Interviewer: How does a small helical protein grip a site where greasy side chains lie among lysines and arginines? The target is a 3'-phosphoesterase from a Candidatus Aenigmatarchaeota archaeon.

Its sequence is: MSLKAYAKKRDFSQTPEPAPELSAGFCAQIERTIQVPKDGRPLYMVHDHHARAHHHDLRLERDGVLSSWAIPKLIDPRQPYRRALAIQTEDHPLAYGYWEGAIPAGNYGAGESRIWDTGTVEFLDVQKNKLIFRLAGRKLQGTFVLILFRPEEKAWLFFKKKEEGPAPQGRTPTA

The starting minibinder, 78 residues long, is: MKNIIKLLKEVLKKFLKKEMSYEEAIDILKSALEEDGENEDAIKEAINILKVAEENGPDSEDGEARIEYFLEELEERE

Structure prediction before any mutation:
């Protein structure tokens, strides 16, 4: 599916005030029924979402909510360094990161949503237009990057950062 | 212009390989833009991506990622 077709269905890039993926009522229901673990480590997870278009939703816990990006071409763990287009959507309640099932008709994101991967995230660098973070998931592990690519479309690029040999170790202690 | 998408790909690849300077690349793309064409939006985007990459440091992983992703989009359009 092309970015334009996905964005048109989602109305991300051309509508300044897109409908939320989840209604306020549905969010409240999730928060009442799902218990968020209190272990304190920030959640990383990906929903496999069969809505109007099949896509992945990348969700990273930060400041008590899920920062969220829709990835129309799906994440391929066998090609982690390939840059995936990630369209930023509204923040979601943290409880939603532990939920899977059918989202009811009437919500913009109506359809089946299942957990594709889950684990923890550690943010290494947080800027307005760039995030560097470590994922400890079942499918995705290592250091990843989100960089803002097309601001008007809320389009970011998501990819795994390549590890170089001893270069970071070779700085201060090895000098 | 025979194939503007092919021109965009060649300019961007040479820029990534350091075989073409920012100024040279921009001059070529602006000339292509003046010739009008159905690819005006793609040419403008290429110019913007090069500008952003130059501002962020053209050797940075960020600049390379932006250009490489756009190249993949162009290859899908052919």
């Amino acid at each position: 599916m092309s970015l334009k077709a996905y964005a048109k269905k989602r109305d991300f890039s051309q509508t300044p005030e897109p409908a939320p993926e989840l209604s306020a009522g549905f969010c409240a229901q999730i928060e009442r029924t799902i218990q968020v673990p209190k272990d304190g480590r920030p959640l990383y997870m990906v929903h496999d979402h069969h809505a109007r278009a099949h896509h992945h939703d990348l969700r990273l816990e930060r400041d008590g909510v899920l920062s969220s990006w829709a990835i129309p071409k799906l994440i391929d763990p066998r090609q982690p360094y390939r840059r995936a287009l990630a369209i930023q959507t509204e923040d979601h309640p943290l409880a939603y990161g532990y939920w899977e099932g059918a989202i009811p008709a009437g919500n913009y994101g109506a359809g089946e949503s299942r957990i594709w991967d889950t684990g923890t995230v550690e943010f290494l660098d947080v800027q307005k237009n760039k995030l560097i973070f470590r994922l400890a998931g079942r499918k995705l592990q290592g250091t990843f990057v989100l960089i803002l690519f097309r601001p008007e479309e809320k389009a970011w690029l998501f990819f795994k950062k390549k590890e170089e040999g001893p270069a970071p170790q070779g700085r201060t202690p090895t000098a | 212009m025979k194939n503007i998408i092919k021109l965009l790909k060649e300019v961007l690849k040479k820029f990534l390989k350091k075989e073409m300077s920012y100024e040279e690349a921009i001059d070529i793309l602006k000339s292509a833009l003046e010739e009008d064409g159905e690819n005006e939006d793609a040419i403008k985007e290429a110019i913007n991506i090069l500008k952003v990459a130059e501002e962020n440091g053209p050797d940075s992983e960020d600049g390379e990622a932006r250009i490489e992703y756009f190249l993949e989009e162009l290859e899908e359009r052919e």

Designer: The site offers hydrophobic strands, including the target's I147, F149 and L157, bordered by positive residues such as R82, R83, K130 and R150. The binder meets them mainly with helix 4, helped by helix 3. All structures and binding effects here are computed, and none is measured. Each candidate is compared with the baseline, the best design so far.

Interviewer: Take R66->F/Y69->E/E72->K/E73->D. In the binder, R66 rests on the target's I147 and F149 and hydrogen-bonds to the L148 backbone. Y69 covers R83, L85, F149 and L157, while E72 and E73 pair with R82 and R150.

Designer: This is predicted to be severely damaging, and no reliable pose emerges. Putting an acid on the hydrophobic patch and a lysine beside arginine could both hurt, though their effects cannot be separated.

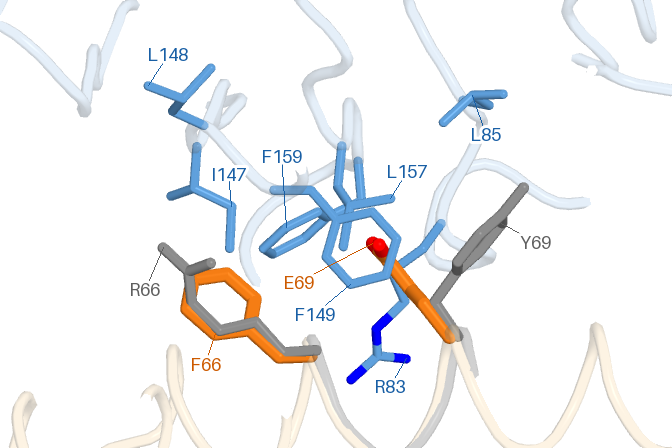
Y69->E and R66->F near the target's R83, I147, F149 and L157, with old side chains gray, new ones orange and target residues blue. Each close-up shows one of several predicted models, with close polar atoms joined by dashes; some don't hold up in repeat predictions, and the text doesn't count them.

Interviewer: What about A65->D/R66->T/E72->Q/E73->D? Besides those contacts at 66, 72 and 73, this involves A65, which lies against the target's R83 and F159.

Designer: The set is expected to reduce affinity, and the binder's placement becomes uncertain. Aspartate may sit poorly against F159, and threonine lacks arginine's reach.

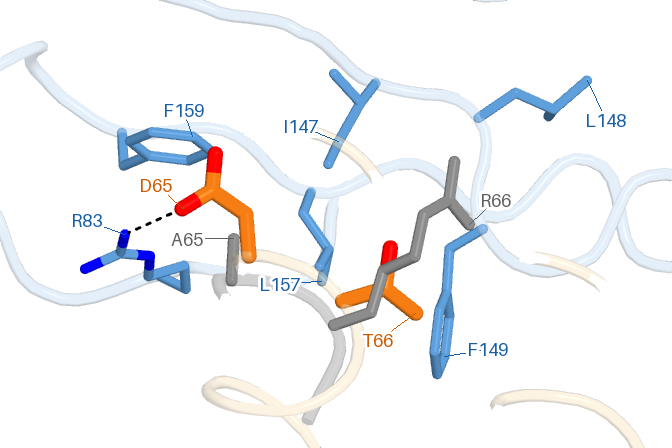
A65->D and R66->T beside the target's R83, I147, F149 and F159.

Interviewer: And E45->W/D62->Q/A65->I/R66->W? Alongside the packing at 65 and 66, E45 pairs with the target's R150, and D62 pairs with K130 while touching I147.

Designer: It is predicted to be damaging, with no dependable complex. Two acids disappear as bulk is added, so lost charge pairing and crowding are both plausible.

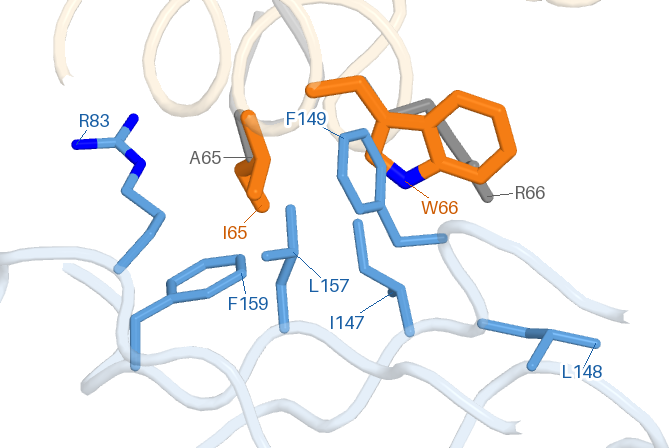
R66->W and A65->I with the target's R83, I147, F149 and F159.

Interviewer: The binder's F70 only grazes the target's R150. What does F70->L do?

Designer: It is expected to reduce affinity and leaves the pose unresolved. So faint a contact does not explain that; perhaps the ring supports the binder's own fold.

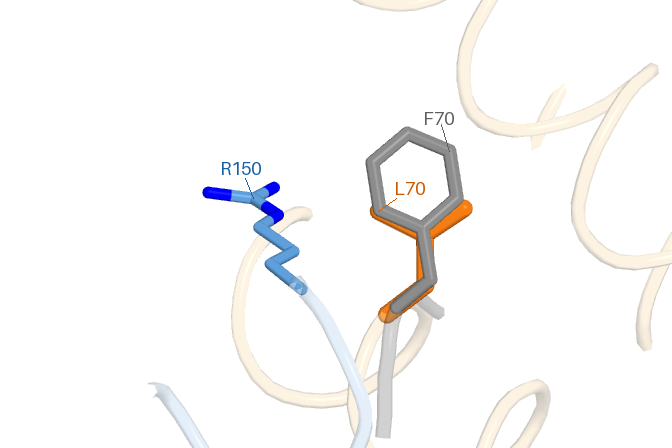
F70->L beside the target's R150.

Interviewer: E64, on helix 4, has no lasting contact with the target. How does E64->I fare?

Designer: It is predicted to be advantageous and enters the baseline. The isoleucine just brushes the target's R83, too little to account clearly for the gain.

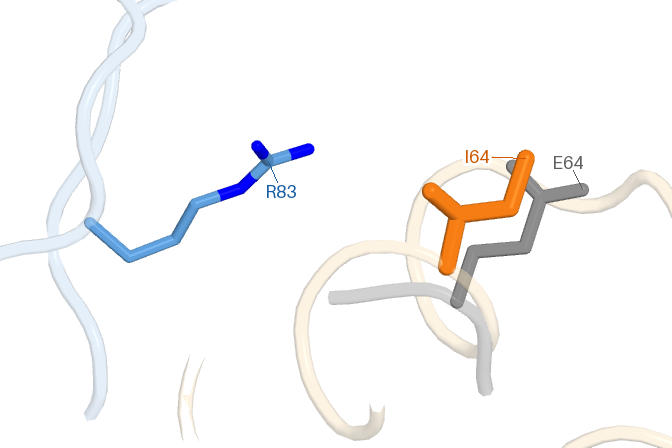
E64->I beside the target's R83.

Interviewer: Consider E72->N, where the glutamate forms a salt bridge with the target's R82.

Designer: Affinity is expected to fall sharply, and no convincing pose remains. Asparagine is shorter and neutral, which suggests that charge, reach or both matter here.

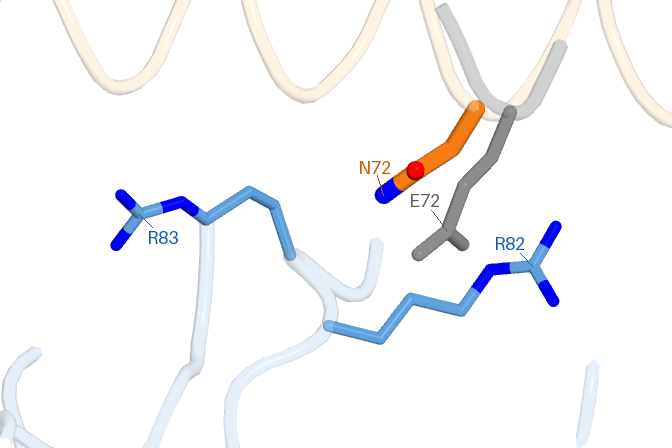
E72->N facing the target's R82 and R83.

Interviewer: What happens with D41->F? This helix 3 aspartate makes no consistent target contact.

Designer: It is expected to enhance affinity greatly, so it is carried forward. The ring settles against the target's S2 and L3, and the binder's I49 gains packing on F149 relative to the baseline. A hydrophobic foothold near the target's N-terminus may steady helix 3.

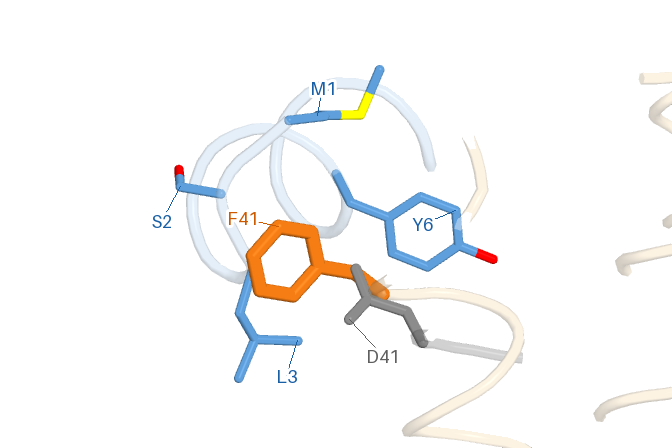
D41->F with the target's M1, S2, L3 and Y6.

Interviewer: And D62->S, at the aspartate that lies against the target's K130 and I147 and pairs with the lysine?

Designer: The substitution is predicted to be highly damaging, leaving no trustworthy pose. Serine cannot form that salt bridge, a likely cause.

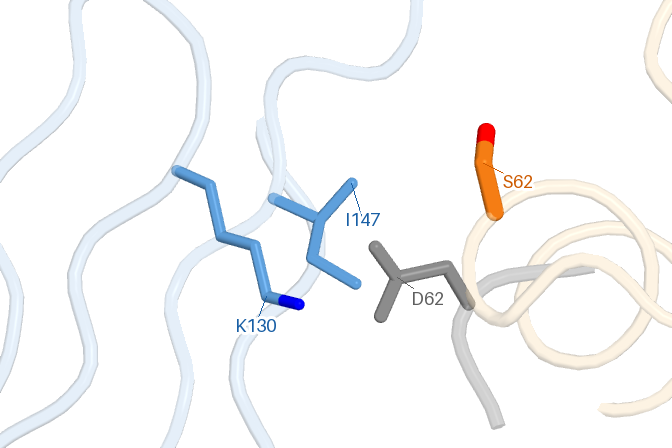
D62->S near the target's K130 and I147.

Interviewer: The binder's R77 makes only glancing contact with the target's Y6. What about R77->L?

Designer: That is expected to reduce affinity substantially. Leucine packs against the target's S2, L3 and Y6, and the binder shifts, bringing its I5, N39 and A42 onto L3. Meanwhile I49 leaves the target's F149, and E61 loses a hydrogen bond to the K162 backbone. The new packing seems to come at the main site's expense.

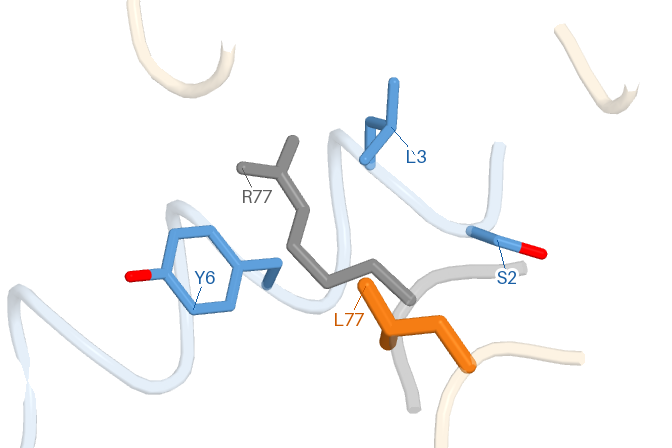
R77->L with the target's S2, L3 and Y6.

Interviewer: In this baseline, E73 forms salt bridges with the target's R10 and R150. How does E73->Q compare?

Designer: It is predicted to be very damaging, and the binder has no clear placement. Glutamine keeps nearly the same shape, so the missing charge is the probable reason.

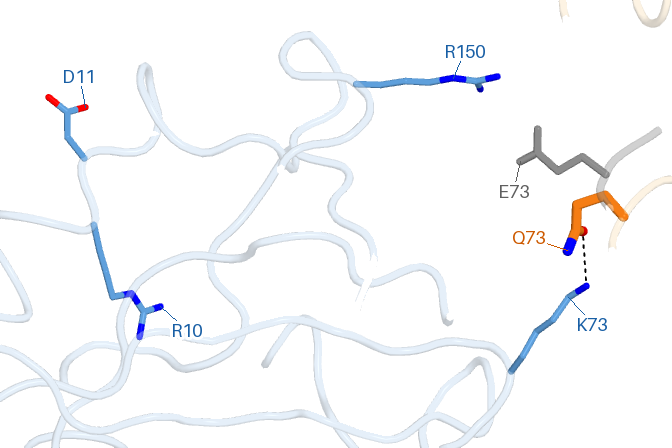
E73->Q among the target's R10, D11, K73 and R150.

Interviewer: Take I49->K/A65->F/R66->D/E68->D. I49 touches the target's F149, A65 touches R83 and F159, R66 spans I147 to F149, and E68 pairs with R83.

Designer: Together they are expected to reduce affinity sharply, with no reliable pose. Two residues that pack on F149 are exchanged for less suitable charged ones, and position 65 may be crowded, but none can be singled out.

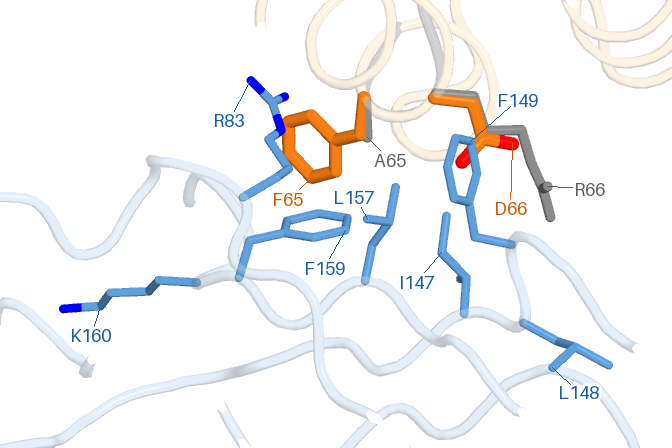
A65->F and R66->D near the target's R83, I147, F149 and F159.

Interviewer: D62 touches both the target's hydrophobic I147 and its charged K130. What does D62->L do?

Designer: This is predicted to be severely damaging, and the pose is unresolved. Leucine might suit I147, but like serine it offers the lysine no countercharge.

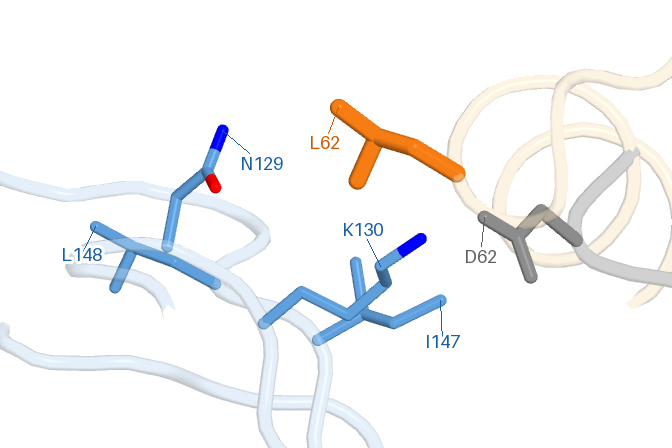
D62->L with the target's N129, K130, I147 and L148.

Interviewer: What about E45->A/E68->V/F70->Y/E72->N? The glutamates pair with the target's R150, R83 and R82 respectively, and F70 skims Y6 and R150.

Designer: A large loss of affinity is expected, with no dependable complex. The acids of three salt bridges are gone, although E72->N alone is already predicted to be very damaging, so the other substitutions are hard to judge.

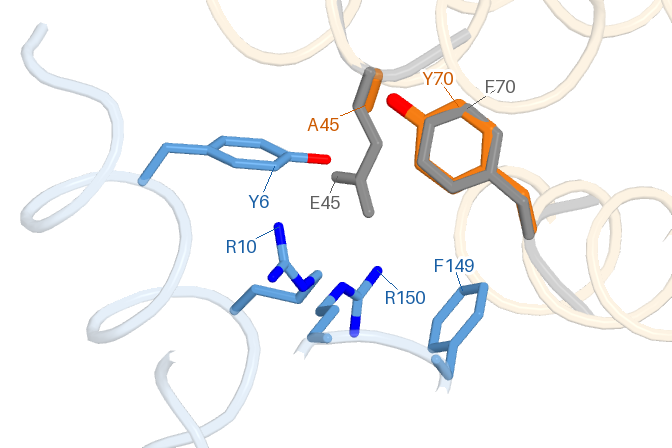
F70->Y and E45->A near the target's Y6, R10, F149 and R150.

Interviewer: And E38->N/A42->S/E45->K/E72->M? The loop residue E38 grazes the target's M1, A42 has no regular partner, and E45 and E72 pair with R150 and R82.

Designer: The combination is predicted to be strongly damaging and yields no convincing pose. Lysine probably repels R150, and methionine cannot balance R82.

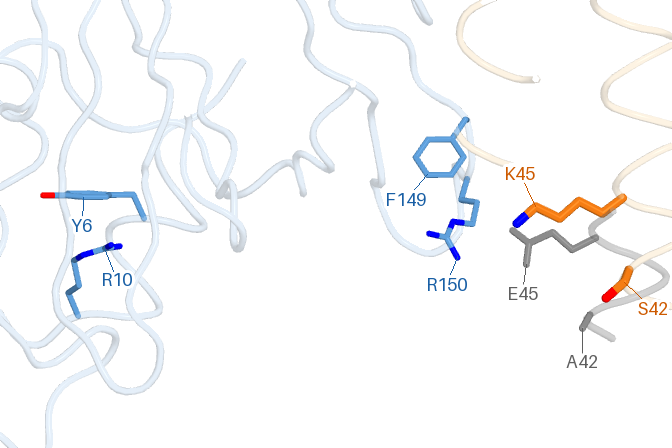
E45->K and A42->S near the target's Y6, R10, F149 and R150.

Interviewer: Consider K9->I/N56->E/D62->E/Y69->F. K9 and N56 have no steady partners on the target, D62 meets K130 and I147, and Y69 covers R83, L85, F149 and L157.

Designer: This is expected to enhance affinity, and all four join the baseline. I9 and E56 still make no steady contact, and F69 keeps tyrosine's partners. E62 retains its contacts and adds a salt bridge to the target's K161.

The pose also shifts. The binder's E68 gains a backbone hydrogen bond with the target's R83, and E72 a salt bridge to it, while E61 comes off F159 and A65 off R83. A longer acid and a less polar ring may both help, but neither is tested alone.

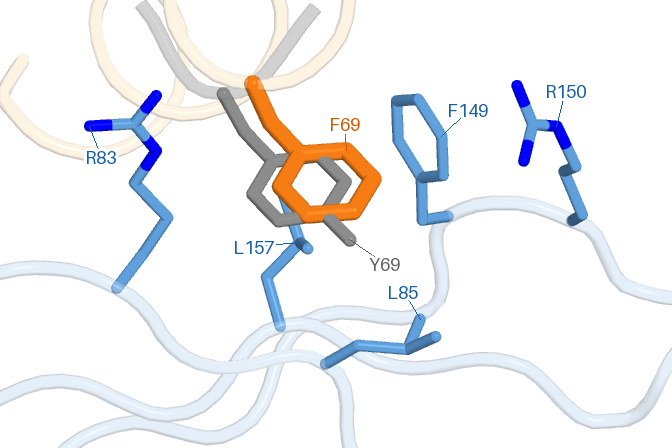
Y69->F with the target's R83, L85, F149, R150 and L157.

Interviewer: E73 now pairs with the target's R150. How does E73->W fare?

Designer: It is predicted to be highly damaging. The binder moves, and tryptophan lies against the target's F12. As with glutamine, the charge pair is lost, and aromatic packing apparently cannot compensate.

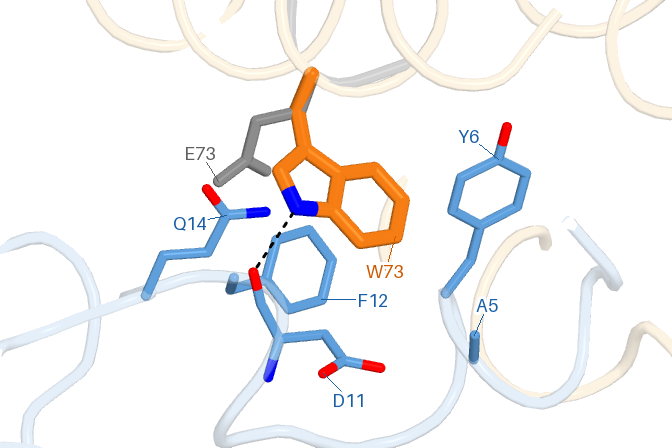
E73->W with the target's Y6, D11, F12 and Q14.

Interviewer: What of I26->V/D27->N/S31->V/F69->T? The first three, on helix 2, have no stable target contacts, while F69 covers R83, L85, F149 and L157.

Designer: The candidate is expected to reduce affinity. Threonine hydrogen-bonds to the target's R83 and still touches it, F149 and L157, but no longer L85. Thinner coverage of the patch is a plausible cause, although the helix 2 substitutions, still without target contacts, could affect the fold.

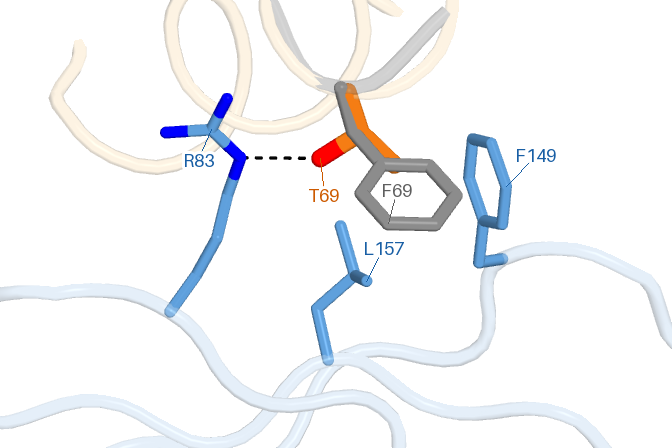
F69->T with the target's R83, F149 and L157.

Interviewer: And E61->N? The glutamate lies along the target's K161, forms a salt bridge with it and hydrogen-bonds to the K162 backbone.

Designer: It is predicted to be damaging. The pose shifts, and asparagine keeps the packing and hydrogen bond but loses the salt bridge, suggesting that the charge itself contributes.

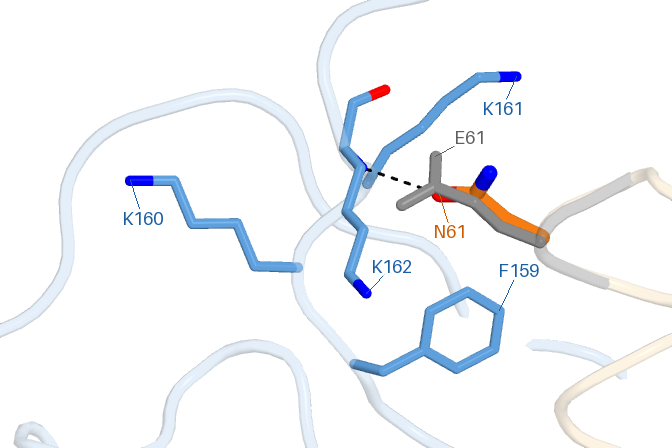
E61->N beside the target's F159, K160, K161 and K162.

Interviewer: Which design comes out best overall?

Designer: The one carrying K9->I/D41->F/N56->E/D62->E/E64->I/Y69->F. It is expected to enhance affinity greatly over the start, and its interface is modelled with confidence.

Its sequence is: MKNIIKLLIEVLKKFLKKEMSYEEAIDILKSALEEDGENEFAIKEAINILKVAEEEGPDSEEGIARIEFFLEELEERE

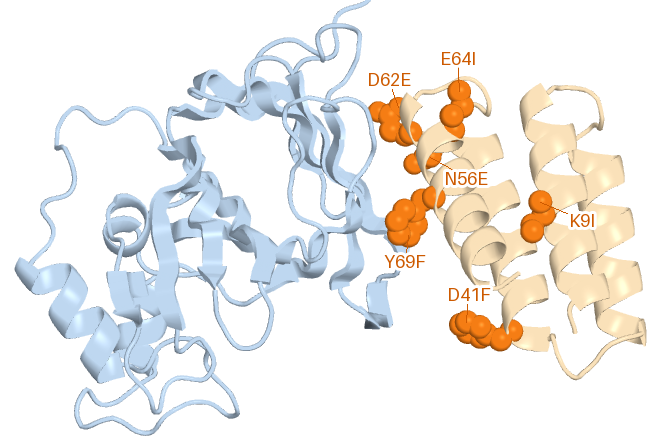
The whole final complex, with the target pale blue, the binder pale orange and side chains that differ from the start as orange spheres.

Interviewer: What does this target want from a binder?

Designer: The predictions favor a hydrophobic centre ringed by acids. In the centre, an aromatic residue at binder position 69 covers the target's R83, L85, F149 and L157. I49 meets F149, a small A65 meets F159, and R66 lies across I147 and F149 while bonding to the L148 backbone. Support for those last three comes only from their contacts and from combined substitutions.

Around them, the binder's E61 pairs with the target's K161, E62 with K130 and K161, E72 with R82 and R83, and E45 and E73 with R150. Single substitutions support keeping acids at 61, 62, 72 and 73. The predictions also favor phenylalanine at 41 and 70 and isoleucine at 64, though none is among the final model's main contacts.

They disfavor neutralizing those acids, crowding or adding new charges to the centre, and extra peripheral packing that pulls the binder off the strands.